Nanobody mutations against a bacterial DUF86 domain-containing protein

Target, a DUF86 domain-containing protein: MVPLGIDREKIALQLERLEEYLKELEDIKERFKKGEEDKALLPAVERLLQITTEECLNIGSHLIAGLGLKRADTYKEVFVRLKDAGIISGKLGTVMEEFASFRNRLVHLYYEVSRKEIISKLEETGFLREFAQQILAYLEKNQT

Starting nanobody, numbered sequentially rather than by an antibody scheme: EVQLVESGGGLVQAGGSLRLSCVASGITSGLLLLAWYRQPPGNERDWVATIVRGLTTYADSVKGRFTVSRDNAKNTLYLQMNSLEPEDTATYYCWDFVRDIWGQGTLVTVSS

Here is the predicted structure of the unmutated complex.
Amino acid sequence: MVPLGIDREKIALQLERLEEYLKELEDIKERFKKGEEDKALLPAVERLLQITTEECLNIGSHLIAGLGLKRADTYKEVFVRLKDAGIISGKLGTVMEEFASFRNRLVHLYYEVSRKEIISKLEETGFLREFAQQILAYLEKNQT
Amino acid sequence: EVQLVESGGGLVQAGGSLRLSCVASGITSGLLLLAWYRQPPGNERDWVATIVRGLTTYADSVKGRFTVSRDNAKNTLYLQMNSLEPEDTATYYCWDFVRDIWGQGTLVTVSS
Repeated sequence: MVPLGIDREKIALQLERLEEYLKELEDIKERFKKGEEDKALLPAVERLLQITTEECLNIGSHLIAGLGLKRADTYKEVFVRLKDAGIISGKLGTVMEEFASFRNRLVHLYYEVSRKEIISKLEETGFLREFAQQILAYLEKNQT
Repeated sequence: EVQLVESGGGLVQAGGSLRLSCVASGITSGLLLLAWYRQPPGNERDWVATIVRGLTTYADSVKGRFTVSRDNAKNTLYLQMNSLEPEDTATYYCWDFVRDIWGQGTLVTVSS
């Protein structure tokens, strides 16, 4: 049974939105692999990395509040709480903490984030899809 | 307000394939997260697979053998089952996560 503190419609909408962003990220990643790198694409990559990570944070915060887990005071702590509760694996939790840190740099220290760092992070976005998959698996396991 | 009806179950020999369908009728807007479960004879209902748009996840016991998909134009959820084994014998149910609504089920029997 899904815990009563989790809004079923809201979490389903959050997961649908995350999938939309993941598809956009995967499409743009394929363009980079084909050598279609273009300076006009980098702002789109930056934005997609930011909003996709933020949606993962929104899902994580929703679960923390709905399950009554210990409050997260930072974005990295959102994923620490999920990892400690067994909602996501330890390895994935560590990678997601790095995405949270990267997102903070994009928002607060934008001019210090190099083009090379952005492209490197784009190569790691498969872990964002794994996050979505582990969240779905958690919701299903706690239904039966 | 939404009704789910499974079909496509039947008797199949081990190693065979079967495709299940789940048709949603009524007010079908908001079918965001759909899943397949199965209940083996005398056992509890077990999760099989889930789909949200193109995002799919599977129970370990069916990975690589089962594929979940959906056709939004037909309001239909599918489960393609390949390399069937006797332990796949169960009543298969589709489920709407948002409304917490189950279908009536369709029986799959896999003989050795």

All structures and binding effects here are computed predictions that only experiments could confirm.

1. Q: If the binder is mutated from G to W's basic counterpart in size, R, that is, G to R at position 54 in CDR2, would you expect stronger or weaker binding? A: Neither; predicted binding is comparable to that of the parent, the best design so far. G54 only grazes target E19, whereas R54 forms a salt bridge with it. Elsewhere, binder Y37 loses its hydrogen bonds to target E140, and binder W47 loses contact with target A137. These losses may offset the new charge pair. The starting design remains the parent.

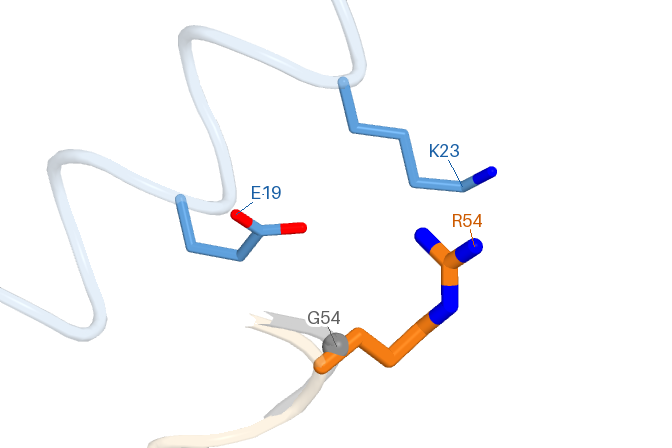
G to R at position 54 beside target E19 and K23, with the old side chain gray, the new one orange and target residues blue. Only one of the repeated predictions is pictured each time, with dashes for its possible hydrogen bonds; the discussion ignores those that don't recur across predictions.

2. Q: Is it true that L to S at position 32, in CDR1, would leave binding unaffected? A: Yes, predicted binding is essentially unaffected. L32 rests against target A12 and L13, while the small, polar serine only brushes these two and E16. Binder W47 also loses its packing against target A137. Since giving up the leucine costs so little, its contacts probably bring little net benefit. The mutation is not kept.

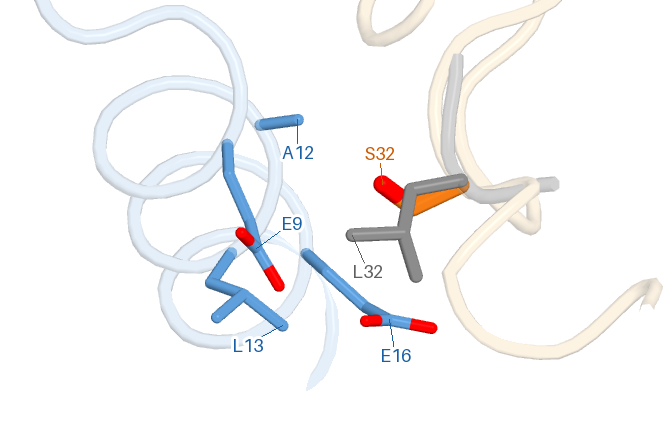
L to S at position 32, with target E9, A12, L13 and E16.

3. Q: Would L to F at position 32 be likely to compromise the binder's hold on the target? A: Yes, the hold is predicted to weaken. Leucine lies against A12 and L13 on a target helix, but the phenylalanine variant cannot be placed reliably on the target, so its contacts are unknown. One plausible reading is that a broad, rigid ring fits this patch poorly, even though it is hydrophobic. The parent is unchanged.

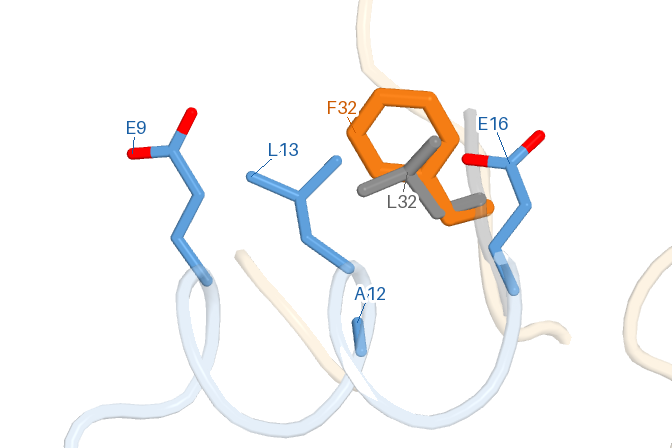
L to F at position 32, with target E9, A12, L13 and E16.

4. Q: Does L to R at position 55, in CDR2, reduce the binder's affinity? A: Yes, it greatly reduces the predicted affinity. L55 nestles among target E19, A132, Q133 and L136, reaching two helical stretches at once. No dependable binding geometry emerges with arginine. The likely difficulty is that a long, charged side chain is costly to bury against the nonpolar A132 and L136, even with an acidic residue nearby. The parent keeps L55.

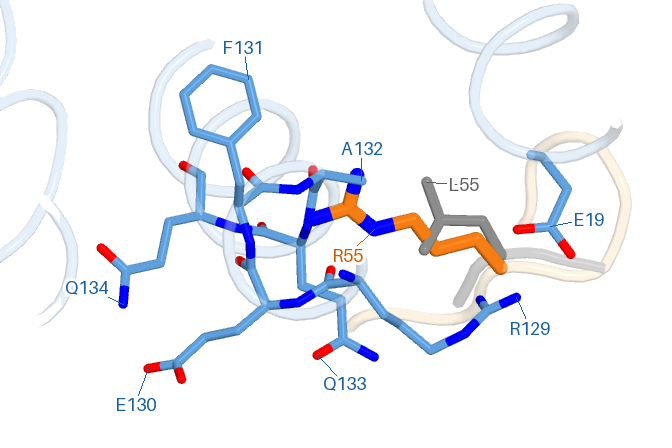
L to R at position 55, laid onto the parent's pose, with target E19, R129, A132 and Q133 among the residues drawn.

5. Q: Does the variant with T to K at position 57, in CDR2, retain, exceed or fall short of the parent's binding? A: It is predicted to fall short. T57 sits against target L136, and with lysine the binder's position on the target becomes uncertain. A long side chain ending in a positive charge may be hard to accommodate beside that leucine, although size and charge cannot be separated here. The mutation is dropped.

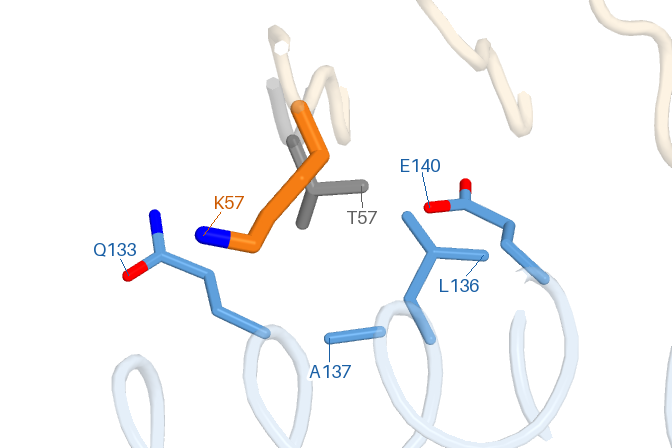
T to K at position 57, with target Q133, L136, A137 and E140.

6. Q: Would R to H at position 53, in CDR2, tighten or loosen the grip on the target? A: It is expected to loosen it. R53 lies along target E19 and E20 and forms a salt bridge with E20. The histidine variant yields no trustworthy complex to inspect. Histidine is shorter and mostly uncharged at neutral pH, so it probably cannot replace arginine's attraction to this acidic patch. R53 stays.

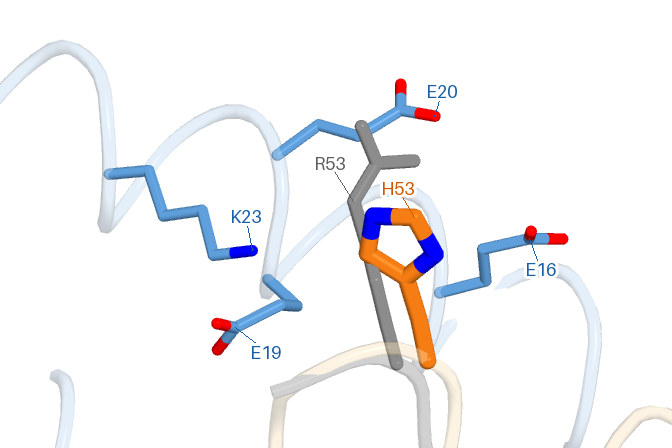
R to H at position 53, with target E16, E19, E20 and K23.

7. Q: With G to R at position 30, in CDR1, would you call the result a stronger or weaker binder? A: Much stronger, by prediction. G30 has no consistent contact with the target, while R30 reaches target E16 and forms a salt bridge. The gain plausibly comes from pairing with an acidic residue from a previously idle position, without giving up any existing contact. This variant becomes the parent, and R30 is carried forward.

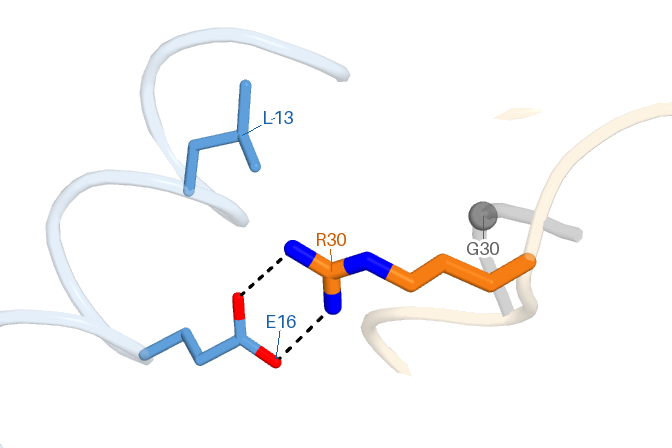
G to R at position 30, with target L13 and E16.

8. Q: Is it true that L to I at position 32 would make no difference to binding? A: No, computed binding rises. Isoleucine keeps leucine's contacts with target A12 and L13 and also packs against E16. The two side chains are the same size, but isoleucine branches closer to the backbone, which may fit the helix surface more snugly. Together with the serine and phenylalanine variants, this suggests that shape matters more here than bulk. The new parent carries R30 and I32.

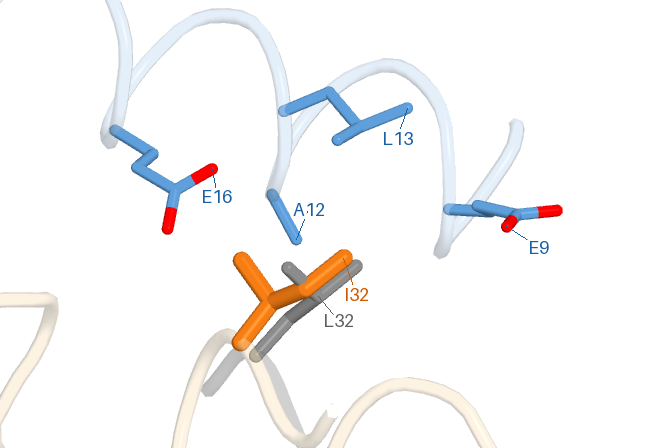
L to I at position 32, with target E9, A12, L13 and E16.

9. Q: Is L to Q at position 33, in CDR1, likely to compromise the hold on the target? A: Yes, the predicted hold is far weaker. In the parent, L33 touches target A12 and L136, making a nonpolar link between two helical stretches. The glutamine variant has no reliably modelled arrangement on the target. Its polar amide would find no hydrogen-bond partner in those two side chains, which may explain the large penalty. L33 is retained.

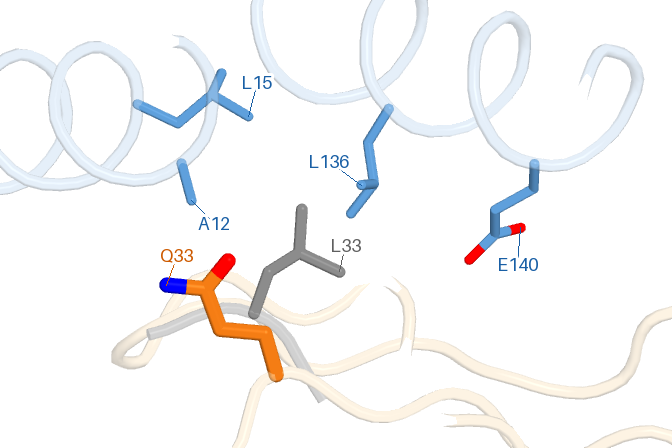
L to Q at position 33, with target A12, L15, L136 and E140.

10. Q: In the parent carrying R30 and I32, does L to R at position 55 reduce affinity? A: Yes, it lowers the computed affinity. Here L55 packs against target E19, A132 and L136 and makes a backbone hydrogen bond to E19. R55 keeps only the packing against E19 and brings its positive charge close to target R129. Binder Y37 also loses its hydrogen bond to the backbone of target E140, and binder V52 and R53 lose their packing against target L15 and E19, respectively. Lost nonpolar contact and charge repulsion could account for arginine's poor showing in both backgrounds. The parent keeps L55.

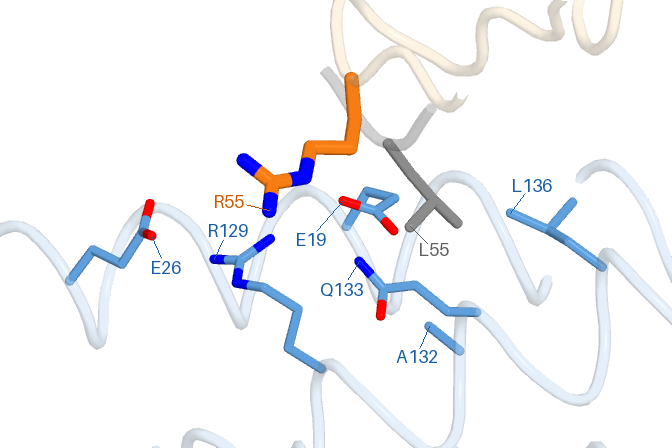
L to R at position 55, with target E19, E26, R129, A132, Q133 and L136.

11. Q: Does V to P at position 98, in CDR3, give a variant that retains, exceeds or falls short of the parent's binding? A: Its modelled binding falls short. Valine and proline both rest against target E9, so the contacts do not explain the difference. Proline restricts the backbone and removes an amide hydrogen, which might disturb the loop next to binder F97, but that is conjecture. V98 stays.

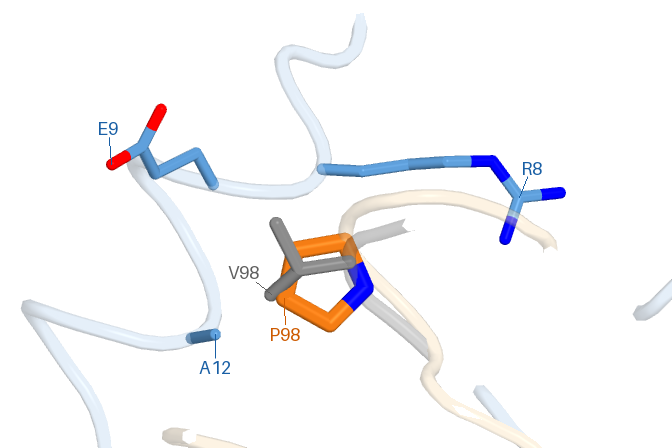
V to P at position 98, with target R8, E9 and A12.

12. Q: Would T to A at position 57 tighten or loosen the grip? A: It is predicted to tighten it greatly. In this parent T57 contacts target Q133 and L136, whereas A57 contacts only L136. The framework meanwhile gains packing, with binder Y37 against target E140 and binder W47 against target A137 and K141, although binder V52 loses contact with target L15. A smaller side chain may let the framework settle more closely onto the helix, an idea that also fits the poor result with lysine. The parent now carries R30, I32 and A57.

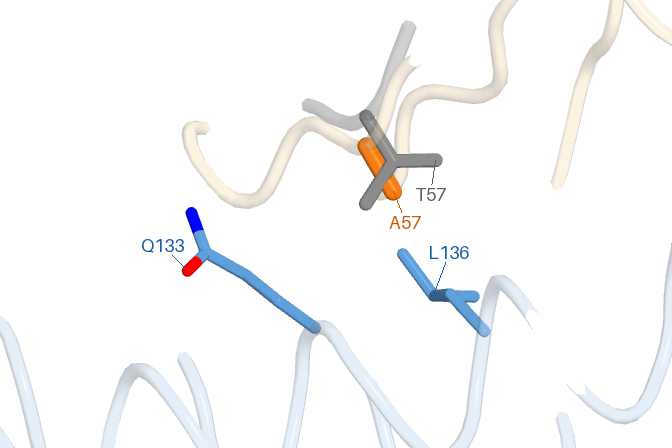
T to A at position 57, with target Q133 and L136.

13. Q: Would you expect R to Y at position 53 to give a stronger or weaker binder? A: Weaker, according to the prediction. R53 now lies against target E16, E19 and E20, with its salt bridge going to E19. Tyrosine contacts E19, E20 and K23 but cannot form that bridge. Elsewhere, binder V52 regains target L15, binder L55 gains a backbone hydrogen bond to target E19, and binder D100 forms a salt bridge with target R8, yet these do not make up the difference. As with histidine, the missing positive charge is the likely cause. The parent keeps R53.

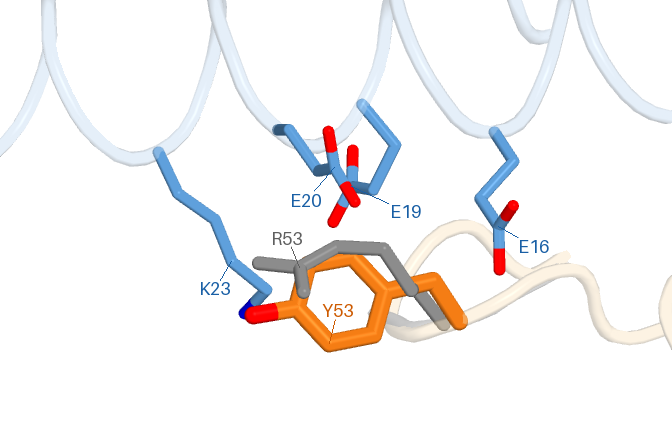
R to Y at position 53, with target E16, E19, E20 and K23.

14. Q: Is it true that G to Y at position 54 would leave binding unaffected? A: Yes, computed binding is about the same. G54 makes only glancing contact with target E19 and R129, while tyrosine leans against E19. Neither arginine nor tyrosine shifts the outcome, which suggests that this position has room for large side chains but gains little from their contact with E19. The mutation is not carried forward.

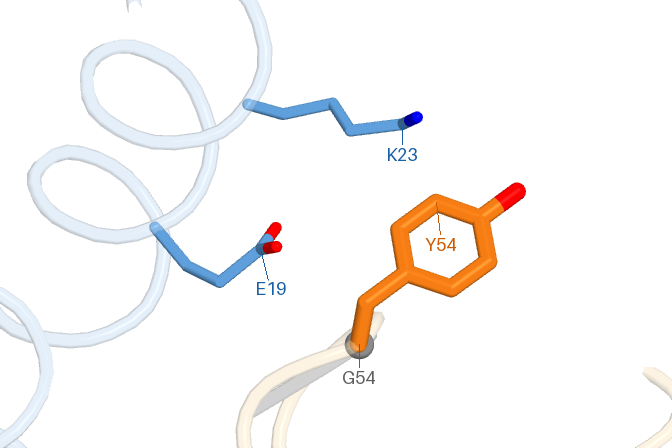
G to Y at position 54, with target E19 and K23.

15. Q: Would I to F at position 32 be likely to compromise the binder's hold? A: Yes, a weaker hold is predicted. Phenylalanine touches the same target residues as isoleucine, A12, L13 and E16, and binder V52 even regains contact with target L15, so the contacts alone do not explain the loss. Phenylalanine has now fared worse than both leucine and isoleucine, consistent with a ring that fits this surface awkwardly. I32 stays.

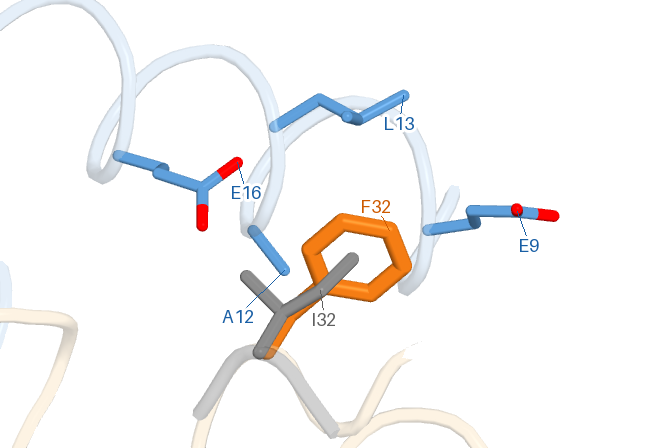
I to F at position 32, with target E9, A12, L13 and E16.

The best design overall is variant 12, which combines G to R at position 30, L to I at position 32 and T to A at position 57. It is predicted to bind far better than the starting nanobody, and its interface is modelled with confidence.

Final sequence: EVQLVESGGGLVQAGGSLRLSCVASGITSRLILLAWYRQPPGNERDWVATIVRGLTAYADSVKGRFTVSRDNAKNTLYLQMNSLEPEDTATYYCWDFVRDIWGQGTLVTVSS

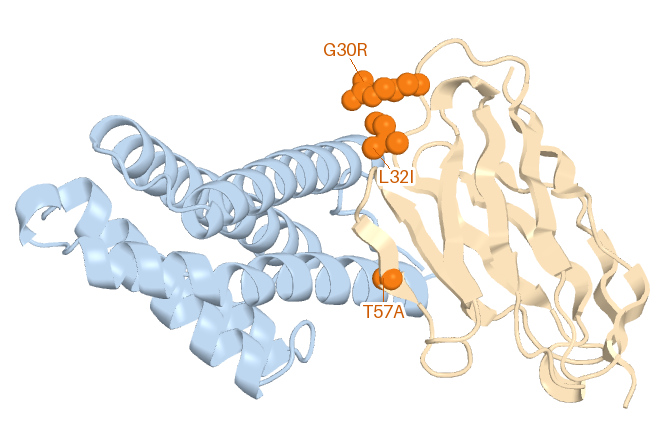
The whole final complex, with the target pale blue, the binder pale orange and the side chains that differ from the start as orange spheres.

Against this target, the predictions favor positive charge facing the acidic stretch of E16, E19 and E20. In the final design, binder R30 pairs with target E16 and binder R53 with target E19. Placement matters, since a salt bridge from binder position 54 brings no net gain. Beside these charges, the predictions favor aliphatic side chains of suitable shape on the binder: branched I32 against target A12 and L13, L33 against target A12 and L136, L55 against target A132 and L136, and a small A57 beside target L136.

The framework and CDR3 complete the modelled interface. Binder Y37 and T50 hydrogen-bond to target E140, binder W47 covers target A137, E140 and K141, and binder F97 lies among target V2, R8, I11, L139 and Q143. These positions are not mutated here, so the case for keeping their hydroxyl groups and aromatic rings rests on contacts alone. In the binder, the predictions argue against phenylalanine at 32, polar glutamine at 33, trading the charge at 53 for histidine or tyrosine, arginine at 55, lysine at 57 and proline at 98.